# Shaping a nanobody against a helix-turn-helix regulator

The starting design is a 120-residue nanobody, modelled against a helical face and the adjoining loops of a helix-turn-helix transcriptional regulator from Bacteroidota. All structures and outcomes here are computed, and none has been checked by experiment.

Target: MKTHFNVHFLEDSTETLRAIAHPIRIAIIDLLSNNGQMTVTDIYQHLQIEQAIASHHLRILKNKDVVVVERDGKNSLYSLTRPEFHEIIKTLIKVL

Starting nanobody: QVQLQESGGGLVQPGGSLRLSCAASGSLSGFNIMGWYRQTPGNQRELVATIISDGSIYYADSLKGRFTISRENAENTVYLQMNSLKPEDTAIYYCKYLKFRFRRPNLAYWGQGTQVTVSS

This is the structural model for those sequences.
């Protein structure tokens, strides 16, 4: 088999896409892009979902470096690691 | 416009079991979150269990192991099996349906509640 990408990229890109591929996680990415930094409380209140659900999906995104958490005193602030993750969402909006 | 029909509440002795059901109808969405909450007088509603349409399930930590939430055959009917009931489980149990919408406020619908009373 011949490919123009190394196997590492193919594996990483697939795992990253899987981490994004969920309605709640897409909504979180869009929310963070529009608001910058947000706490877990801001996120779950905006989406009207339980804290445990928001935390679970944030952990999935964090484990694949889609989001980053920064401690500010007692608050944990989430934000996108790269604006390009929002470009993926915008492209889907455009074509769907 | 989602309508929720709850059933299965009642009076039960400590150690007993009840099965609550909640059927959702109307303008349903493919992706949704359904759940059970309970409320005692003077307190806020507290989470019991939720189930997402993708099959993932979340329980309140204090109720883990005694209560089981399930969803039957994509019918938008959820059940709460409550075993080993204790007097502290006495509450009004509410069904919630969250209609998930992208870039618009999500829509939460609540049932009227069903009373569960655990007493000897």
């Amino acid at each position: 088999m011949k490919t123009h990408f190394n196997v590492h990229f193919l594996e990483d890109s697939t795992e990253t896409l899987r981490a994004i591929a969920h309605p709640i996680r897409i909504a979180i990415i869009d929310l963070l892009s529009n608001n910058g930094q947000m706490t877990v409380t801001d996120i779950y209140q905006h989406l009207q979902i339980e804290q445990a659900i928001a935390s679970h999906h944030l952990r999935i995104l964090k484990n694949k470096d889609v989001v980053v958490v920064e401690r500010d005193g007692k608050n944990s602030l989430y934000s996108l690691t790269r604006p390009e993750f929002h470009e993926i969402i915008k492209t889907l909006i455009k074509v769907l | 416009q989602v309508q929720l029909q709850e059933s299965g509440g009642g009076l039960v002795q400590p150690g007993g079991s009840l099965r609550l059901s909640c059927a959702a109808s109307g303008s349903l969405s493919g992706f949704n979150i359904m759940g059970w909450y309970r409320q005692t007088p003077g307190n806020q509603r507290e989470l019991v269990a939720t189930i997402i349409s993708d099959g993932s399930i979340y329980y309140a930590d204090s109720l883990k192991g005694r209560f089981t939430i399930s969803r039957e055959n994509a019918e938008n009917t959820v059940y709460l099996q409550m075993n080993s009931l204790k007097p502290e489980d006495t509450a009004i149990y509410y069904c919630k349906y969250l209609k998930f919408r992208f870039r618009r406020p999500n829509l939460a619908y609540w049932g009227q509640g069903t009373q569960v009373t655990v007493s000897s």

Residues are numbered sequentially along each chain, without an antibody numbering scheme. The binder's Phe31, Phe100 and Phe102 cover a largely nonpolar patch around the target's Pro23, Ile24 and Ala27. Its CDR2 loop meets target His22, Ala52 and Ile53, while framework Tyr37 and Leu47 hold target Glu50. Each step mutates the parent sequence, meaning the best design so far, and is judged against it.

## 1. What do Ile52→Asp, Phe100→Val and Arg104→Gly do together?

Ile52 in CDR2 rests on target Ile53. In CDR3, Phe100 covers target Pro23, Ile24 and Ala27, and Arg104 has no lasting contact.

The modelled interface improves, and this becomes the parent sequence. Asp52 hydrogen-bonds to target His22, Gly104 bonds through its backbone to Gln48, and Val100 only grazes the target. The pose shifts: binder Ile33 and Thr50 now meet Ile53, Asp54 trades its His22 hydrogen bond for packing, and Phe102 lies on Pro23, Ile24 and Ala27. The new bonds may help, but no single mutation can be credited.

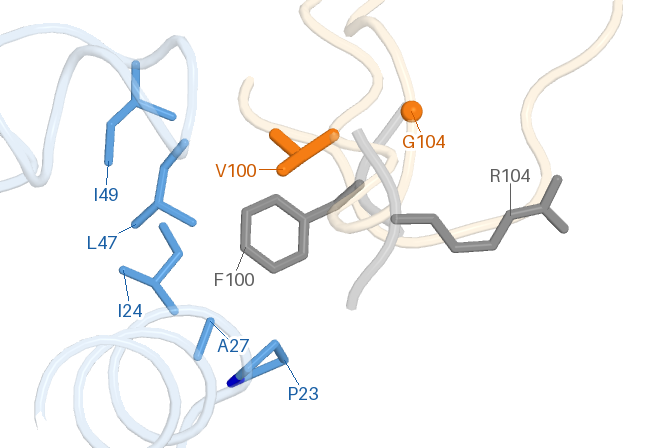
Phe100→Val and Arg104→Gly near target Pro23, Ile24, Ala27, Leu47 and Ile49, with old side chains gray, new ones orange and target residues blue. Here and below, any dashes link polar atoms that lie close in one sampled model; the text follows the consensus of the predictions, so the two can differ.

## 2. How does Pro105→Asp fare?

Pro105 in CDR3 only brushes target Gln48. The ranking is essentially unchanged, and the parent stays. Asp105 hydrogen-bonds to Gln48 while Gly104 loses its bond to that residue, so the exchange probably cancels out.

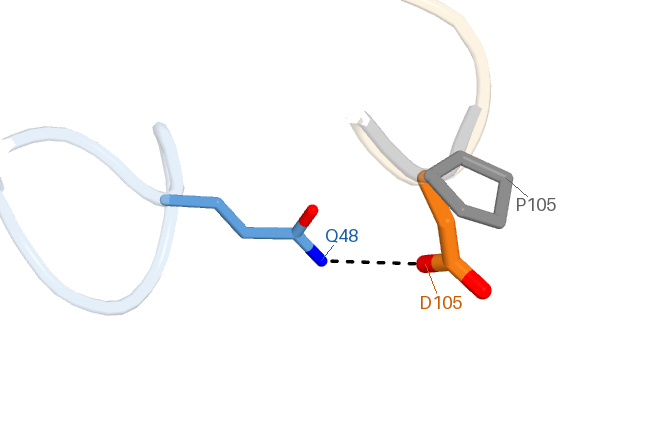
Pro105→Asp beside target Gln48.

## 3. What follows from Phe31→Val, Thr50→Val and Phe102→Tyr?

Phe31 in CDR1 lies on target His22, Pro23 and Ile24, Thr50 in CDR2 on Ile53, and Phe102 in CDR3 on Pro23, Ile24 and Ala27.

The calculation strongly disfavors the combination and finds no reliable pose. Altering both rings on the nonpolar patch may be responsible, though the mutations cannot be separated.

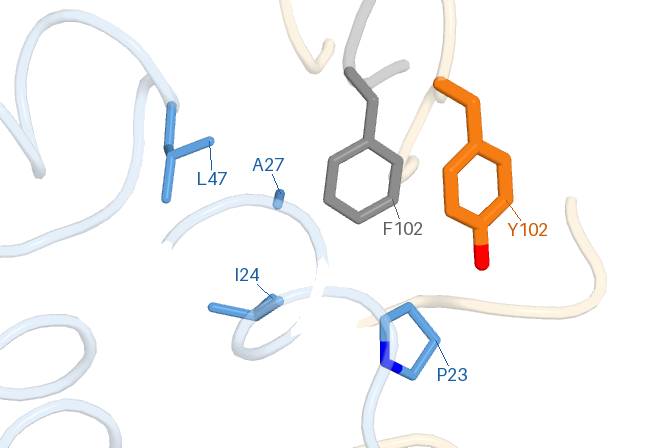
Phe102→Tyr with target Pro23, Ile24, Ala27 and Leu47.

## 4. What does Val100→Leu change?

Val100 lightly touches target Leu47 and Ile49. Leucine ranks worse and is dropped. It does pack against target Ile24 and Ile49, but binder Ser56 loses a hydrogen bond to target His56. The extra bulk may nudge the binder at a cost elsewhere.

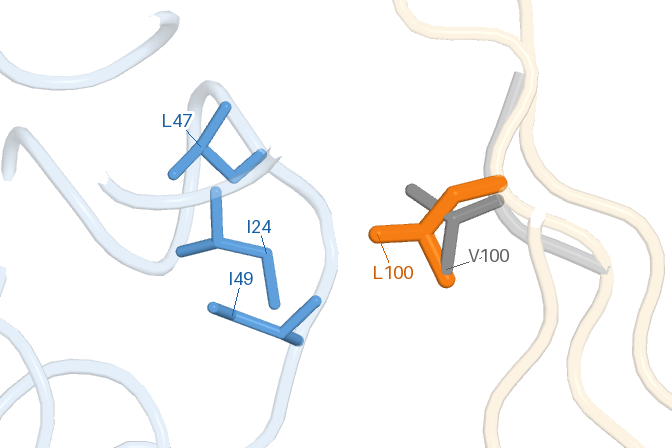
Val100→Leu among target Ile24, Leu47 and Ile49.

## 5. What happens with Phe31→Leu?

Phe31 spreads its ring over target His22, Pro23 and Ile24. The mutation is predicted to destabilize the complex severely, leaving no trustworthy pose. Leucine is also hydrophobic, so the broad, flat shape of the ring is probably what matters.

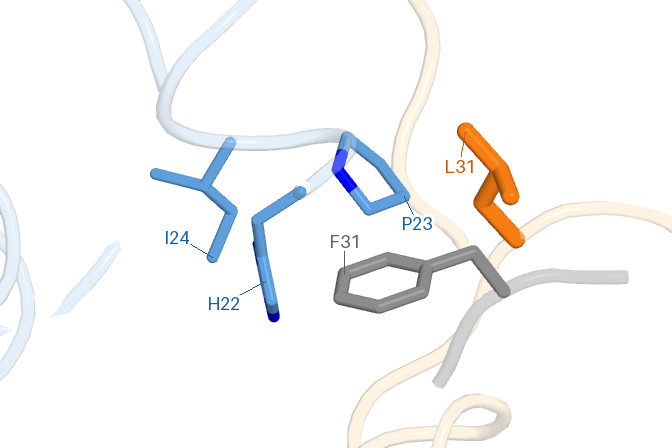
Phe31→Leu against target His22, Pro23 and Ile24.

## 6. Where does Leu98→Tyr lead?

Leu98 in CDR3 makes glancing contact with target Gln48 and Ile49. The modelled interface deteriorates sharply, and the binder cannot be placed with confidence. Such light contacts do not explain this, although tyrosine may be too large for the space.

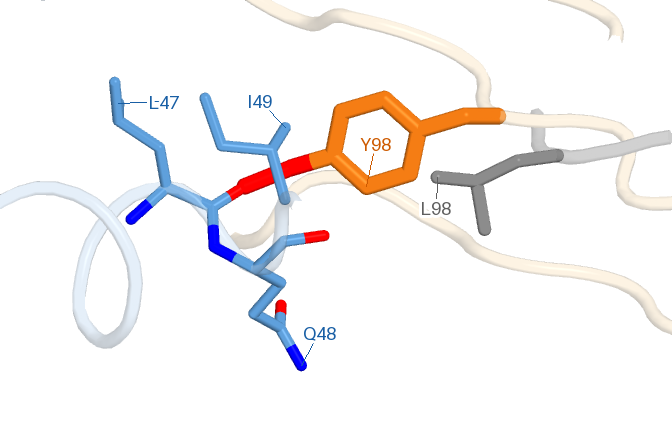
Leu98→Tyr near target Leu47, Gln48 and Ile49.

## 7. What comes of Ser56→Asp, Phe102→Met and Asn106→Ile?

Ser56 in CDR2 hydrogen-bonds to target His56, and Phe102 covers the nonpolar patch. Asn106 in CDR3 hydrogen-bonds to the backbone of target Leu47 and Gln48.

This variant ranks far worse and has no dependable pose. Isoleucine cannot form side-chain hydrogen bonds and methionine lacks a ring, but this step cannot apportion the damage.

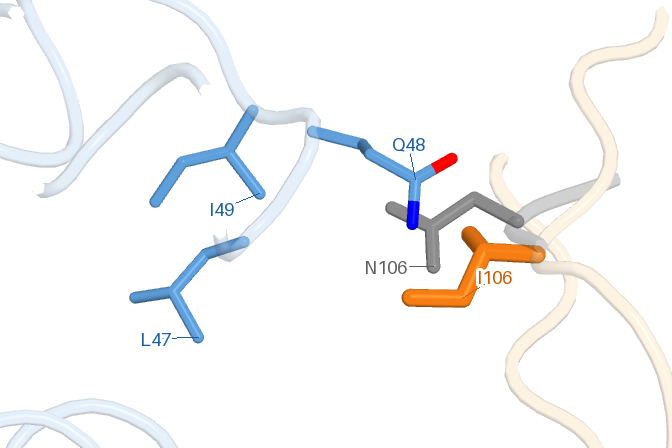
Asn106→Ile, laid onto the parent's pose, with target Leu47, Gln48 and Ile49.

## 8. How does the complex respond to Asn106→His?

Besides bonding to the target's backbone, Asn106 packs against Gln48 and bonds to it through its own main chain. Histidine is heavily disfavored, and no convincing pose emerges. Although polar, its ring probably cannot reproduce the geometry of the small amide.

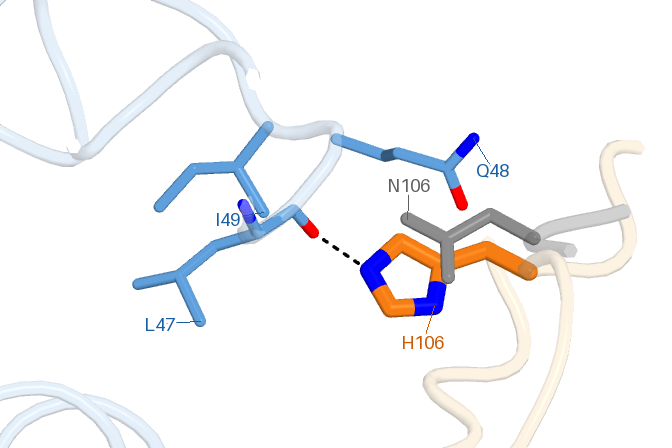
Asn106→His beside target Leu47, Gln48 and Ile49.

## 9. What is the effect of Asp54→Val?

Asp54 in CDR2 leans on target His22 and Pro23. Valine is predicted to stabilize the complex and joins the parent sequence. It packs on His22, while the bond from Ser56 to target His56 disappears. The contacts alone do not explain the gain; removing an unpaired charge close to binder Asp52 may help.

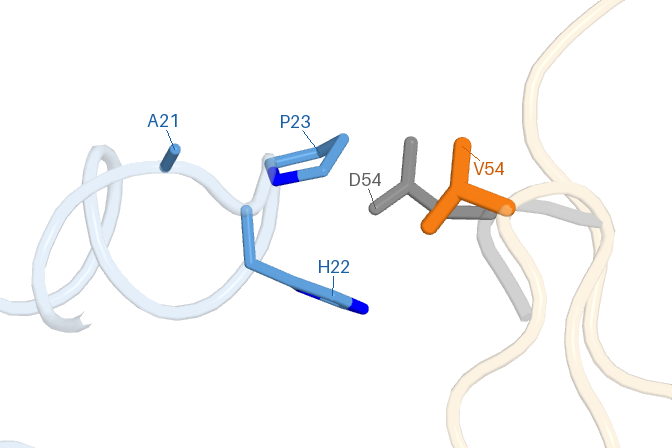
Asp54→Val near target Ala21, His22 and Pro23.

## 10. What does Phe102→Met do alone?

Phe102 still rests on target Pro23, Ile24 and Ala27. The design ranks far worse. Met102 makes no lasting contact, binder Ile33 leaves target Ile53, and Gly104 loses its bond to Gln48. The ring seems to hold CDR3 in place in a way a flexible chain cannot.

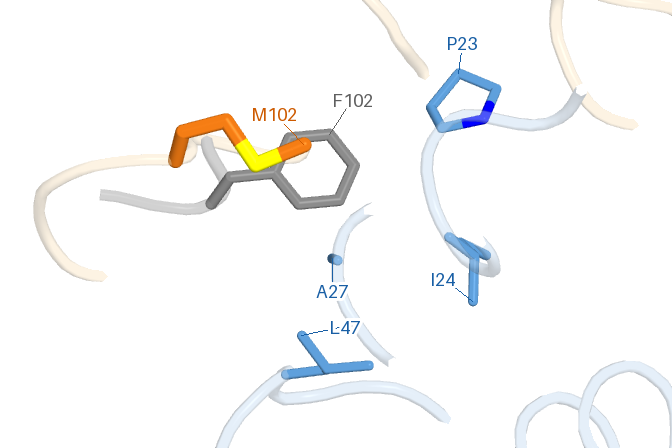
Phe102→Met with target Pro23, Ile24, Ala27 and Leu47.

## 11. How do Val54→Asp, Gly104→Arg and Pro105→Ala fare?

Val54 touches target His22, Gly104 bonds to Gln48, and Pro105 skims Gln48.

The modelled interface deteriorates, so the parent stands. Asp54 returns to His22 and Pro23, Arg104 finds no stable partner, and Ala105 stays marginal. Binder Tyr58 also comes off target His56. Undoing step 9 and losing the glycine's bond could both contribute.

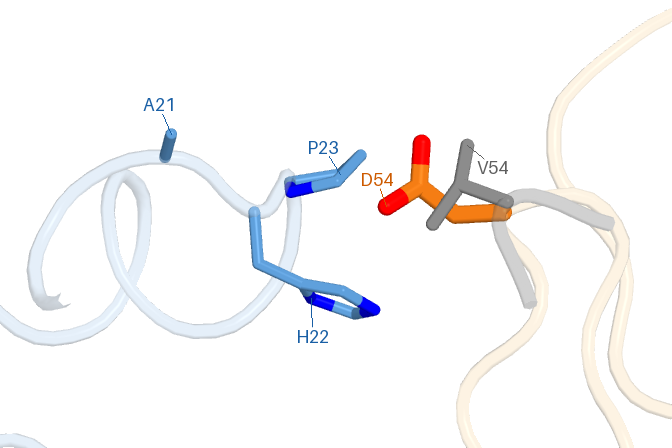
Val54→Asp near target Ala21, His22 and Pro23.

## 12. What happens with Phe102→Gln?

The ring being replaced covers target Pro23, Ile24 and Ala27. Glutamine is strongly disfavored by the calculation. It never settles on the target, Gly104 again loses Gln48, and binder Leu47 parts from target Glu50. A polar amide is probably a poor match for this nonpolar surface.

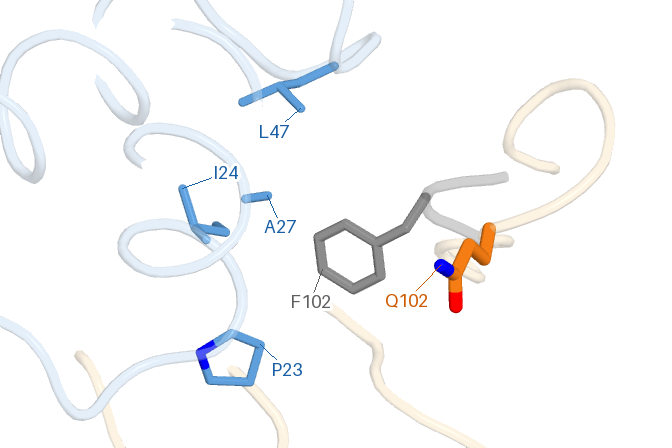
Phe102→Gln with target Pro23, Ile24, Ala27 and Leu47.

## 13. What does Ser56→Asp do alone?

In the current parent, Ser56 only grazes target His22, His56 and His57. The variant ranks better and becomes the parent sequence.

Asp56 forms a salt bridge with target Arg25, hydrogen-bonds to His56, and packs on His22 and His56. Binder Tyr58 gains contact with target Ile53 as Ile33 loses it. A carboxylate likely suits this cluster of arginine and histidines. The same mutation appeared in step 7, on an earlier parent, where its companions may have masked its value.

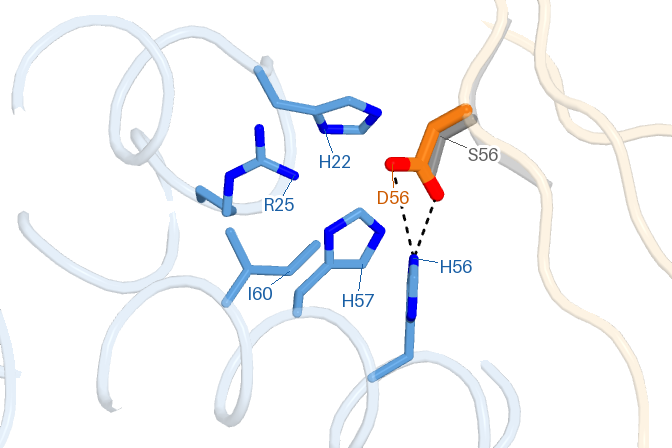
Ser56→Asp among target His22, Arg25, His56, His57 and Ile60.

## 14. What follows from Phe31→Ser, Ile33→Trp and Gly104→His?

In CDR1, Phe31 covers target His22, Pro23 and Ile24, and Ile33 brushes Ile24, Ile49 and Ile53. Gly104 bonds to target Gln48.

The set is predicted to destabilize the complex greatly, and no credible pose remains. Given step 5, losing Phe31 could be enough, but the added bulk at the other positions is not tested separately.

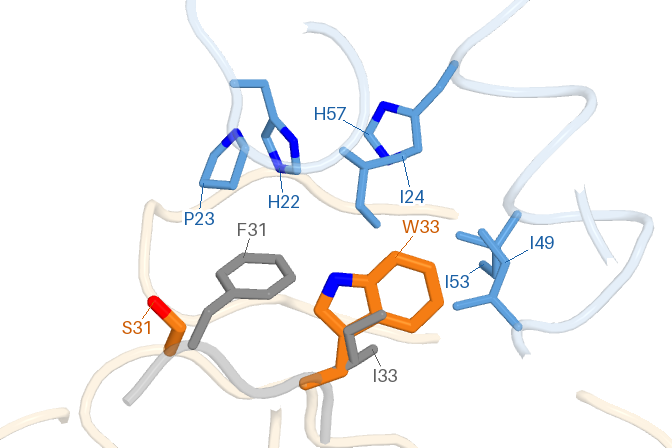
Phe31→Ser and Ile33→Trp, laid onto the parent's pose, near target His22, Pro23, Ile24, Ile49, Ile53 and His57.

## 15. Where does Phe102→Val lead?

Phe102 continues to sit on target Pro23, Ile24 and Ala27. Valine ranks worse. It holds no steady contact, and the Gly104 bond to Gln48 goes too. This side chain is probably too short to reach the patch.

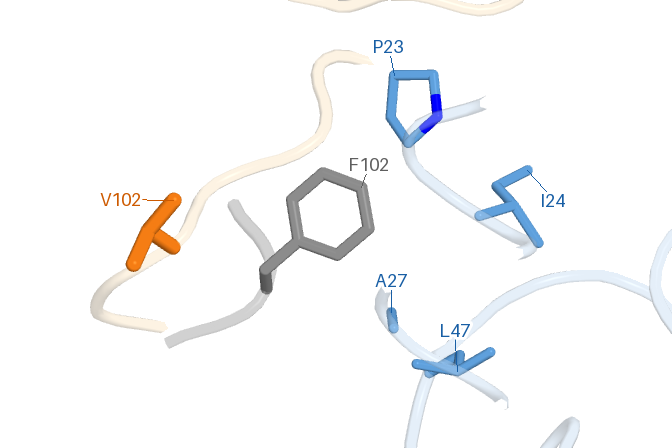
Phe102→Val with target Pro23, Ile24, Ala27 and Leu47.

## 16. What does Tyr58→Phe change?

Tyr58 in CDR2 lies against target Ala52, Ile53 and His56. The calculation finds little difference, and tyrosine is kept. Phe58 retains Ala52 and His56, though both it and binder Thr50 lose Ile53. The hydroxyl appears to contribute little.

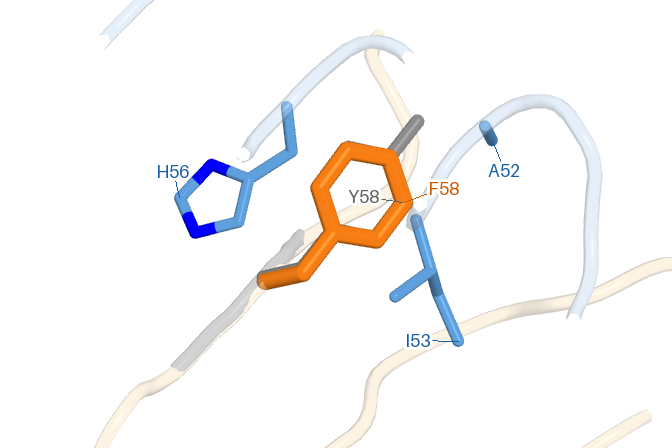
Tyr58→Phe against target Ala52, Ile53 and His56.

## 17. How does Phe102→Leu fare?

The parent's Phe102 spans target Pro23, Ile24 and Ala27. With leucine, the modelled interface deteriorates. Leu102 fails to stay on the target, Gly104 loses its bond to Gln48, and Asp56 stops packing on His56. As with methionine and valine, hydrophobicity alone seems unable to replace the ring.

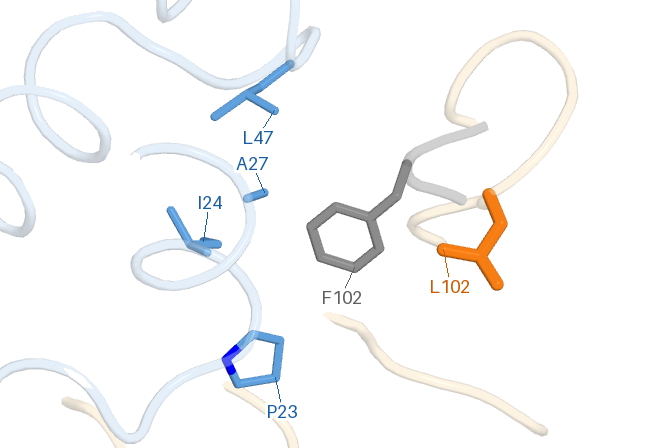
Phe102→Leu with target Pro23, Ile24, Ala27 and Leu47.

## What the target wants from a binder

The best design comes from step 13 and carries Ile52→Asp, Asp54→Val, Ser56→Asp, Phe100→Val and Arg104→Gly. It ranks far better than the start, and its interface is predicted with confidence.

Final nanobody: QVQLQESGGGLVQPGGSLRLSCAASGSLSGFNIMGWYRQTPGNQRELVATIDSVGDIYYADSLKGRFTISRENAENTVYLQMNSLKPEDTAIYYCKYLKVRFRGPNLAYWGQGTQVTVSS

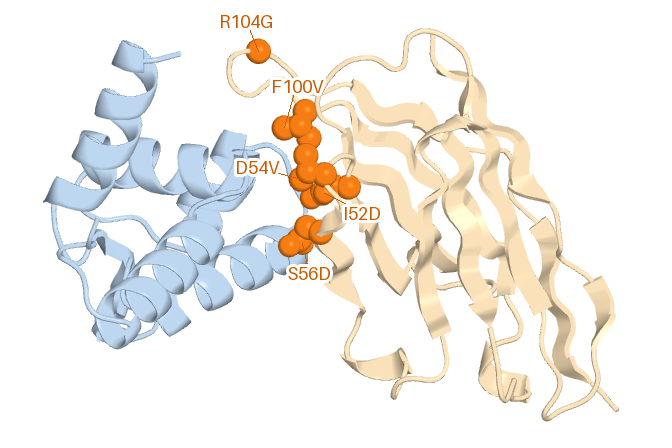
The final complex, with the target pale blue, the binder pale orange and side chains that differ from the start as orange spheres.

The predictions favor phenylalanine at binder positions 31 and 102, covering the target's Pro23 and Ile24. In CDR2, they favor aspartate at 56 facing target Arg25 and His56, valine over aspartate at 54, and either tyrosine or phenylalanine at 58. Asp52 bonds to target His22, although it is never tested alone.

Along the target's Leu47 and Gln48, the favored arrangement is Asn106 with its backbone-directed hydrogen bonds, supported by Gly104. Binder Tyr37, Leu47 and Lys96 surround target Glu50, the lysine forming a salt bridge, but none of them is varied.

The calculations argue against replacing either phenylalanine with a nonaromatic residue, exchanging Asn106 for histidine, or enlarging Leu98 to tyrosine or Val100 to leucine. A new contact may bring no predicted gain when it costs an existing one.